Engineer: The target is a NUDIX domain protein from Rhodobacterales, possibly one domain of a longer chain.

Target sequence: MEFSGAKLALFIGDDLLVVQRDDKAEIPYPGHWDLMGGGREGEEKPEDCALREAWEEVGLKIPEGDICWSRSYSRPRGLVWFFVTRQPPELVKQIKLGDEGQCWSLMAPEDYCGHELAVPHLAQRLQDYLDEAGTA

Starting binder, a 91-residue helical miniprotein: SFEGMSPEELREEAERLRRMLDGIAEKFDADAVDYTERRLTEFLAKLEESPEDVSPEELRNLRSIVDYYSLRASGLSRAAARAIVRARRRQ

Computed backbone of the complex, before any changes:
């Protein structure tokens, strides 16, 4: 099954980098806290999709080798990927918000998973990672 | 404009939007498509059960989302598609 999109849970230090979507009724998930990522472009593989979106959205170049967790999820209309990377706290200085989204924030992962405005399927997938990592 | 449309006209427009989205869905992120399809389904269900409670503004918002994806599928840039959708919302 071909993949249609990829998301990246990008930790800077212990906190999750999140971007708030524009609060416009004419877009999906208005005003919600989103993660890096989006739809597949061209023939790119899933990792490249997530990392390209991180560059476009927040100006961060993340090496593929720094991805520490991955899982695919089947949706009615296609396969999507969820990736995790953990980066040093100093990376916060390099964030440059792109043209889309209102703002960025660093949020404790537990706060994201319980946040009223978290994108629900991303909160659930982040919880999957935390559950797996918490068994170490 | 959706003001003054009968429940039957609202249903027909929502079904048209659902068909448009279905025809382009594979080109876009499945989570975003699923969001929009779910809202269309909920709109249609509400229209069937309680037409007097249905918001024409909700259908206008759904049309904007579908229009954006349709324009992108036809080859327009993000900026061009957003500009056209915004202009259409202003009438």

What does the site look like?

Analyst: The target offers a basic patch of Arg75, Arg77 and Arg125, a loop running from Ala25 to Pro30, and an acidic region including Glu41, Glu53, Glu56 and Glu100. All structures and binding outcomes here are computer predictions, not measurements.

Engineer: The starting binder is our reference. What does D34N do?

Analyst: It is predicted to be strongly deleterious. Asp34, in binder helix 2, forms a salt bridge with target Arg75, and with Asn no reliable pose emerges. The two are similar in shape, so the charge probably matters.

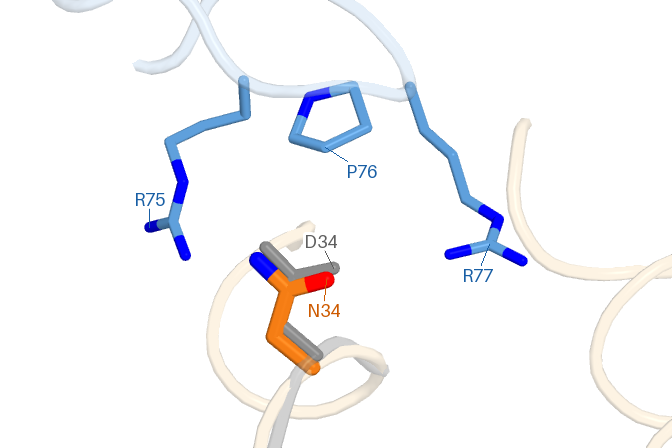
D34N near target Arg75, Pro76 and Arg77, with the old side chain gray, the new one orange and target residues blue. Here and below, any dashes link polar atoms that lie close in one sampled model; the text counts only contacts that most of the models share.

Engineer: How about A30N+R89L?

Analyst: The pair is computed to be very unfavorable. Binder Ala30, in helix 2, nestles against target Arg75, Arg77 and Gly78 and makes a backbone hydrogen bond to Ser4, while binder Arg89, in helix 4, only grazes the target. The variant has no dependable pose. Asn may crowd position 30, but neither edit is isolated.

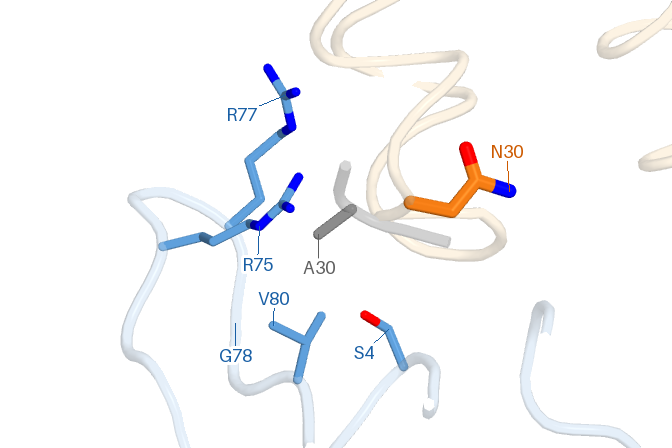
A30N beside target Ser4, Arg75, Arg77, Gly78 and Val80.

Engineer: And Y35V?

Analyst: Highly harmful, the prediction says. Tyr35 in binder helix 2 lies against target Pro28 and Tyr29, and with Val the placement becomes uncertain. Rings stack well on proline and tyrosine, and Val is probably too short to substitute.

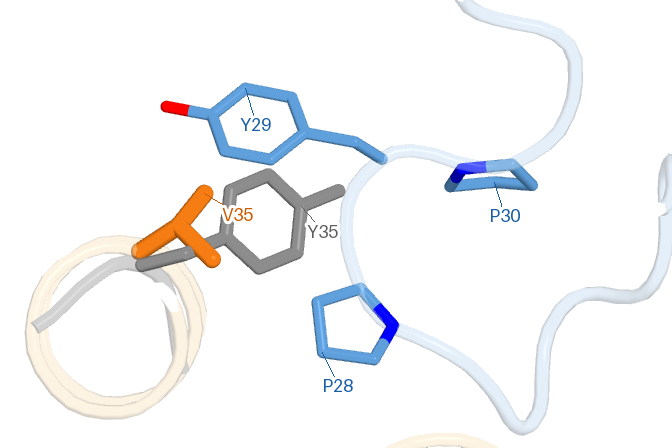
Y35V with target Pro28, Tyr29 and Pro30.

Engineer: What happens with F28W+R89P?

Analyst: That is computed to be unfavorable. In the loop after binder helix 1, Phe28 only brushes target Ser4, whereas Trp rests on Gly39. Binder Arg72 also gains a salt bridge to target Glu41, and Pro89 makes no lasting contact. These gains don't explain the decline. Proline could disturb helix 4, though either edit may be responsible.

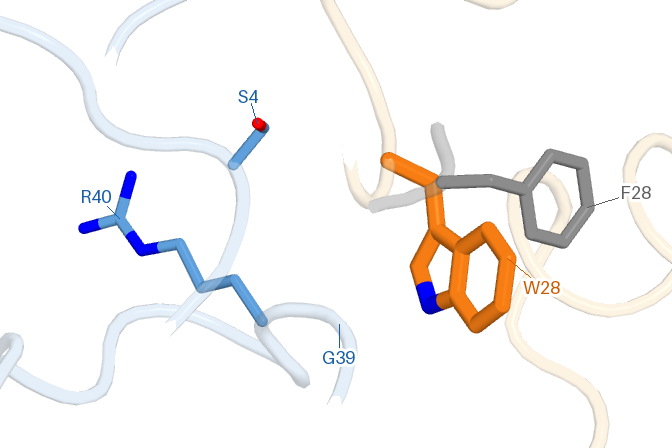
F28W near target Ser4, Gly39 and Arg40.

Engineer: What about D31E?

Analyst: It is predicted to be deleterious. Asp31 in binder helix 2 bridges target Arg75 and Arg125, packs against Val80 and His121, and hydrogen-bonds to that histidine. Glu keeps both bridges but loses the hydrogen bond, and binder Ala30 leaves target Gly78. Despite new contacts elsewhere, the longer acid seems to fit less well.

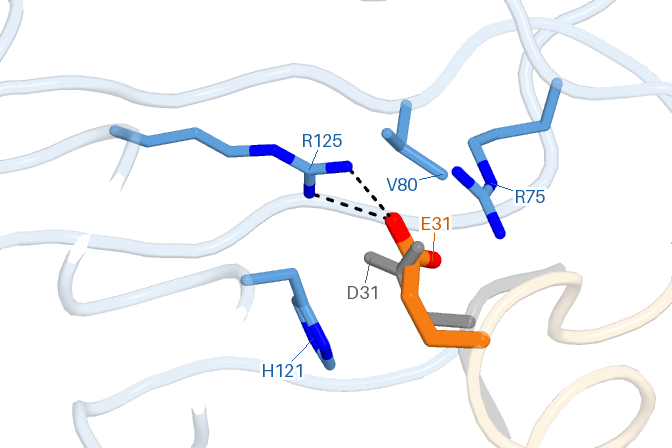
D31E among target Arg75, Val80, His121 and Arg125.

Engineer: And F28Y?

Analyst: This edit is predicted to be beneficial, and the variant becomes the reference. Where Phe hardly reached the target, Tyr lies against its Gly39 and Arg40. The binder loop also gains backbone hydrogen bonds, from Ala25 and Asp29 to target Ser4 and from Glu26 to target Arg77. The hydroxyl may suit these polar surroundings and help seat the loop.

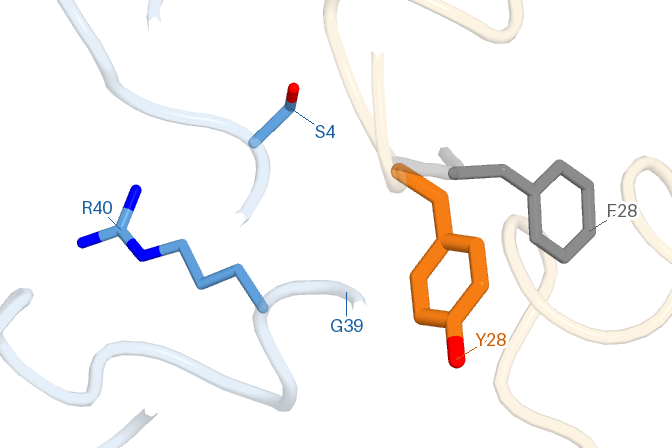
F28Y with target Ser4, Gly39 and Arg40.

Engineer: How does K27Y+R89Y fare?

Analyst: It is computed to be strongly unfavorable. Lys27 in the binder loop just skims target Ser4 and Arg40, and binder Arg89 skims target Glu26, yet the variant has no trustworthy pose. Such faint contacts don't account for this, and the two effects can't be separated.

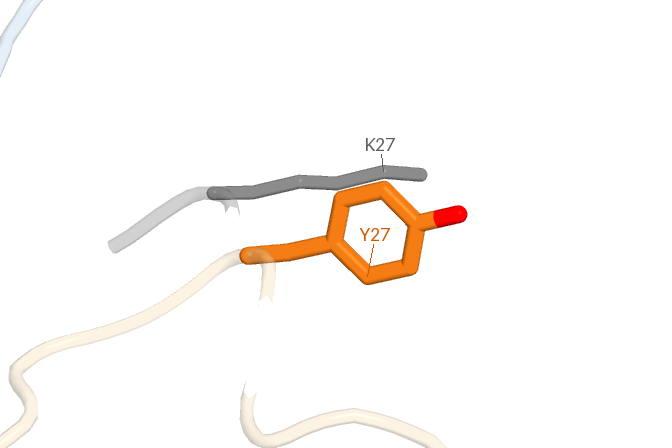
K27Y, with no target residue close enough to draw.

Engineer: What does A25V do?

Analyst: Val is predicted to be very harmful here. Ala25 in the binder loop touches target Arg77 and hydrogen-bonds through its backbone to Ser4. Val does neither, and binder Glu26 and Tyr28 also lose their holds on the target. A branched side chain may distort the loop.

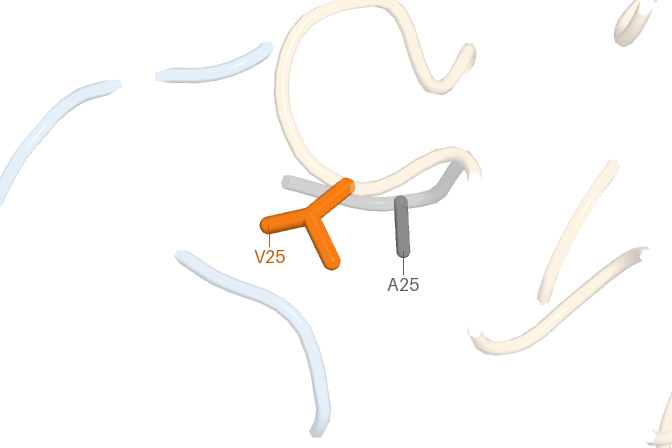
A25V, with the old binder laid onto the new pose and no target residue close enough to draw.

Engineer: And A25Q?

Analyst: It is predicted to be harmful, though less so than Val. Gln also gives up Ala's contacts, and binder Glu26 and Asp29 lose backbone hydrogen bonds to target Arg77 and Ser4. Both results suggest that this position needs a small residue.

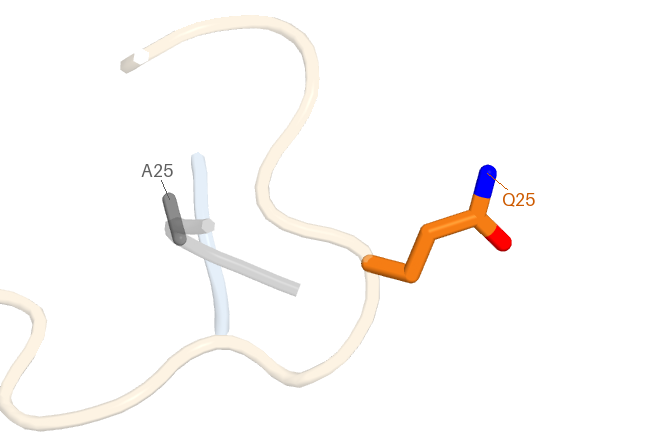
A25Q, with the old binder overlaid on the new pose and no target residue near enough to show.

Engineer: What about V33S?

Analyst: The edit is computed to be unfavorable. Val33 in binder helix 2 has no persistent target contact, and Ser merely grazes target Arg77. However, binder Ala25 and Asp29 lose hydrogen bonds to target Ser4, and binder Tyr28 leaves target Arg40. Val may support the loop indirectly.

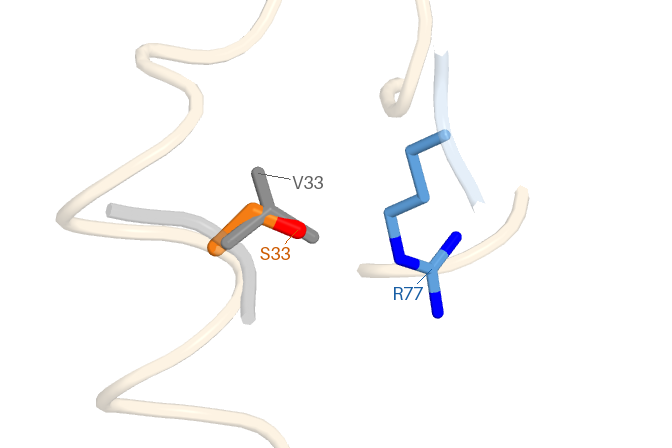
V33S beside target Arg77.

Engineer: And D22E+N61R?

Analyst: Together they are predicted to be highly deleterious. Asp22 in binder helix 1 has a salt bridge with target Arg77, which Glu only packs against. In binder helix 3, Asn61 touches target Ala25, and Arg reaches target Glu26 too. The binder loop also loses hydrogen bonds to target Ser4. The missing bridge is a plausible cause, but neither edit appears alone.

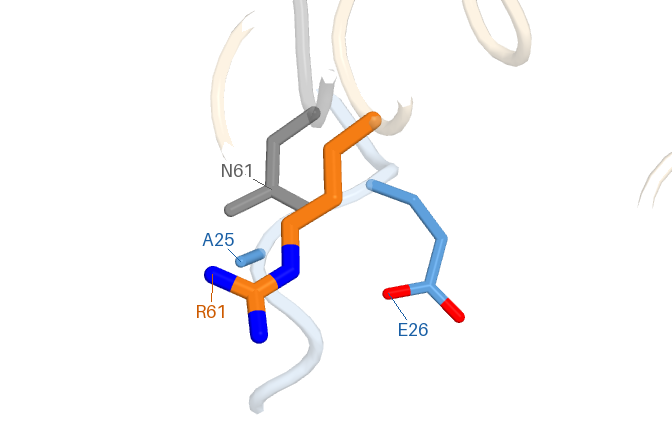
N61R with target Ala25 and Glu26.

Engineer: What does R78K do?

Analyst: It is predicted to be helpful, so it joins F28Y in the reference. Arg78 in binder helix 4 bridges target Glu53, Glu56 and Glu100, close to the like-charged Arg52. Lys keeps the first two bridges and remains near Arg52. Its smaller charged group may fit better, but the contacts alone don't explain the gain.

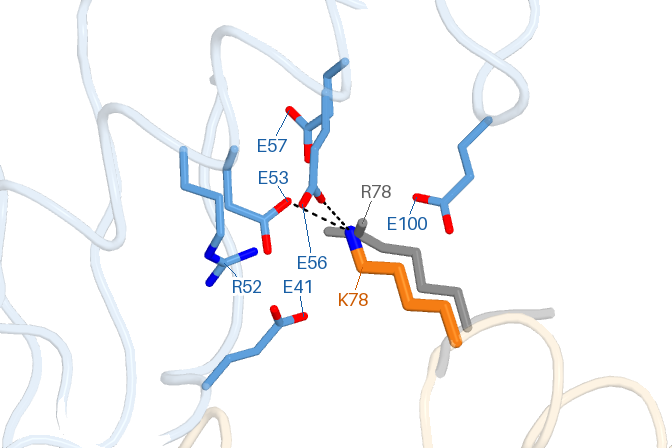
R78K among target Glu41, Arg52, Glu53, Glu56, Glu57 and Glu100.

Engineer: How about M20I+I65M?

Analyst: This pair is computed to be favorable, and both edits enter the reference. Position 20, in binder helix 1, stays clear of the target. In helix 3, Met65 covers target Glu26, Ile27 and Pro28, as Ile did. Binder Val33 and Arg72 gain packing on target Arg77 and Glu41 respectively, while binder Ala25, Tyr28 and Tyr69 each lose a contact. The interface may settle better overall, but neither edit can take the credit alone.

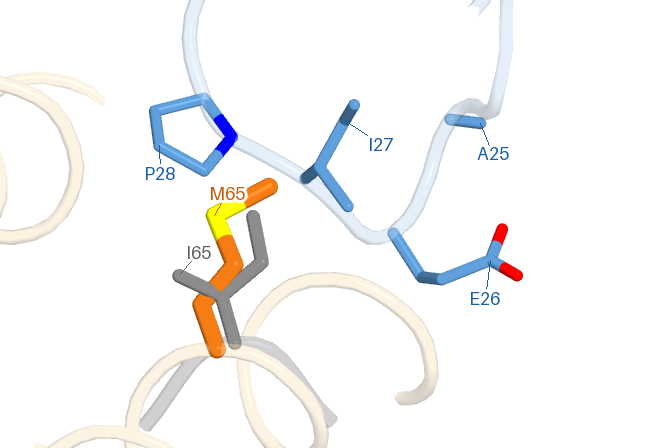
I65M against target Ala25, Glu26, Ile27 and Pro28.

Engineer: And K78M?

Analyst: Met is predicted to be deleterious. It trades the binder lysine's salt bridges with target Glu53 and Glu56 for packing on Glu100, and binder Arg72 stops packing against target Glu41. Attraction to the glutamates apparently outweighs repulsion from target Arg52.

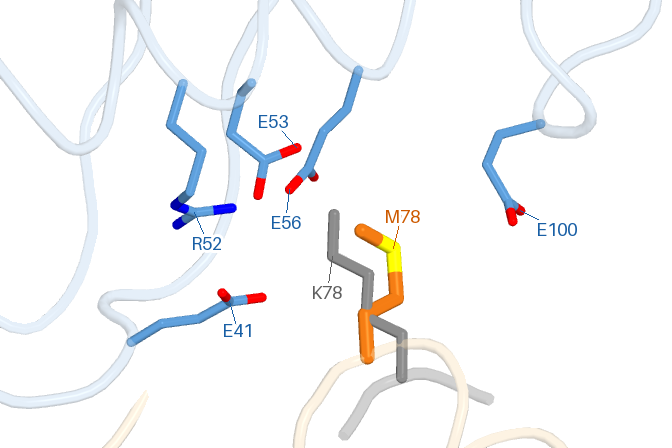
K78M near target Glu41, Arg52, Glu53, Glu56 and Glu100.

Engineer: What happens with E26L+V33F?

Analyst: The combination is computed to be very unfavorable. Binder Glu26 makes a backbone hydrogen bond with target Arg77, and binder Val33 packs against the same arginine. No convincing pose remains after the edits. Added bulk may crowd that spot, though either edit could be the cause.

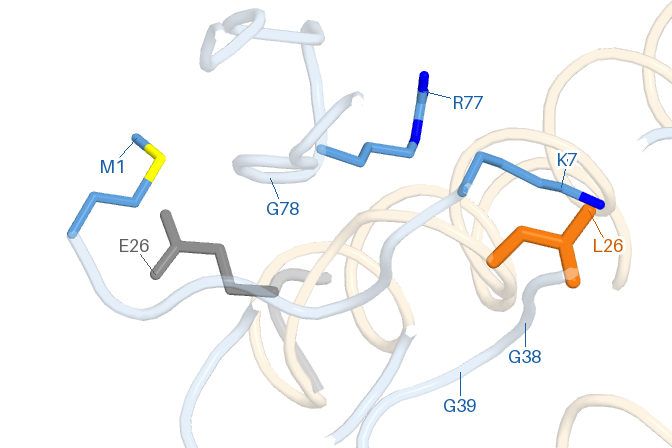
E26L, with the variant laid onto the earlier design's pose, near target Met1, Lys7, Gly38, Gly39, Arg77 and Gly78.

Engineer: And E26A?

Analyst: It is predicted to be neutral, and the reference stays as it is. Ala in the binder loop keeps the hydrogen bond to target Arg77, which joins backbone to backbone. The acidic side chain therefore seems dispensable, although that doesn't show Leu would fit.

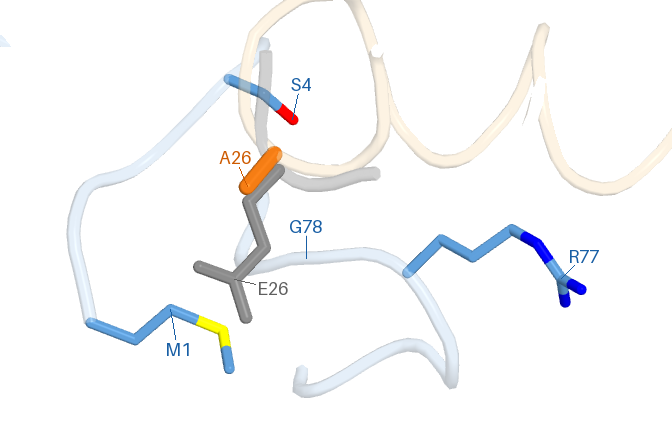
E26A with target Met1, Ser4, Arg77 and Gly78.

Engineer: What about D31S?

Analyst: Ser is predicted to be severely harmful. It loses the binder aspartate's bridges to target Arg75 and Arg125 and makes only glancing contacts. Binder Glu26 and Asp29 lose backbone hydrogen bonds too. Taken with D31E, this suggests that both charge and length matter, with charge counting for more.

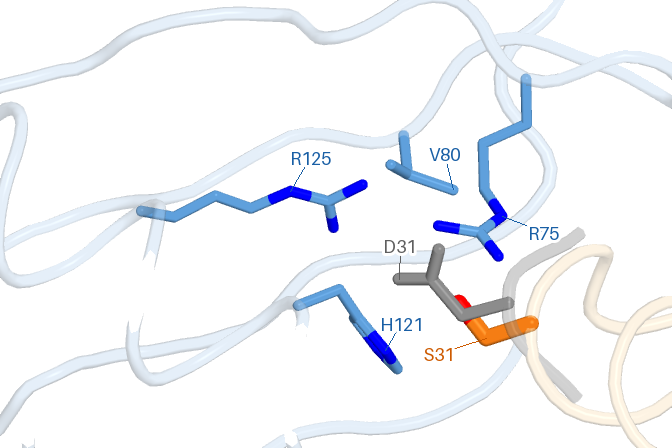
D31S among target Arg75, Val80, His121 and Arg125.

Engineer: Which design comes out best overall?

Analyst: The one carrying M20I+F28Y+I65M+R78K. Its predicted binding is far better than the starting binder's, and its interface is modelled with confidence.

Its sequence is: SFEGMSPEELREEAERLRRILDGIAEKYDADAVDYTERRLTEFLAKLEESPEDVSPEELRNLRSMVDYYSLRASGLSKAAARAIVRARRRQ

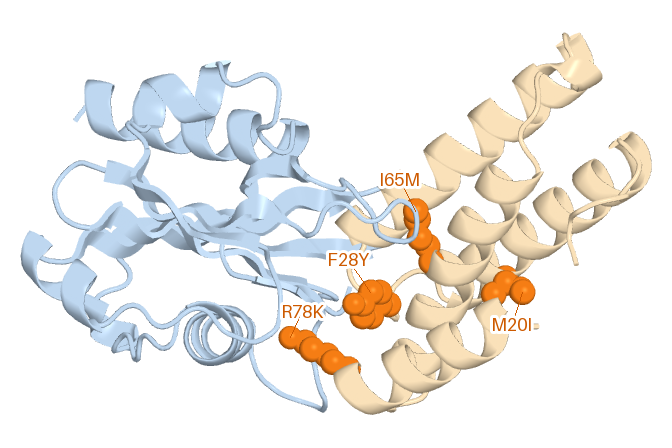
The whole final complex, with the target pale blue, the binder pale orange and the side chains that differ from the start as orange spheres.

Engineer: So what does this target want from a binder?

Analyst: The predictions favor short acids facing its basic patch: binder Asp31 at target Arg75 and Arg125, and binder Asp34 at Arg75. Binder Asp22 and Glu37 add bridges to target Arg77, though neither is tested alone. The target's acidic region suits positive charge, with Lys preferred at binder position 78, and binder Arg72 and Arg82 pairing with target Glu41 and Glu100.

For packing, they favor an aromatic binder Tyr35 on target Pro28 and Tyr29, with the hydrophobic binder Met65 nearby. The binder loop holds target Ser4 and Arg77 largely through its backbone, and does best with Tyr28, a small Ala25 and Val33 alongside.

They disfavor removing the charge at binder positions 31, 34 or 78, lengthening Asp31, shrinking Tyr35, enlarging Ala25 or making Val33 small and polar. Extra bulk at 30 or 33 is also suspect, but that evidence comes only from paired edits.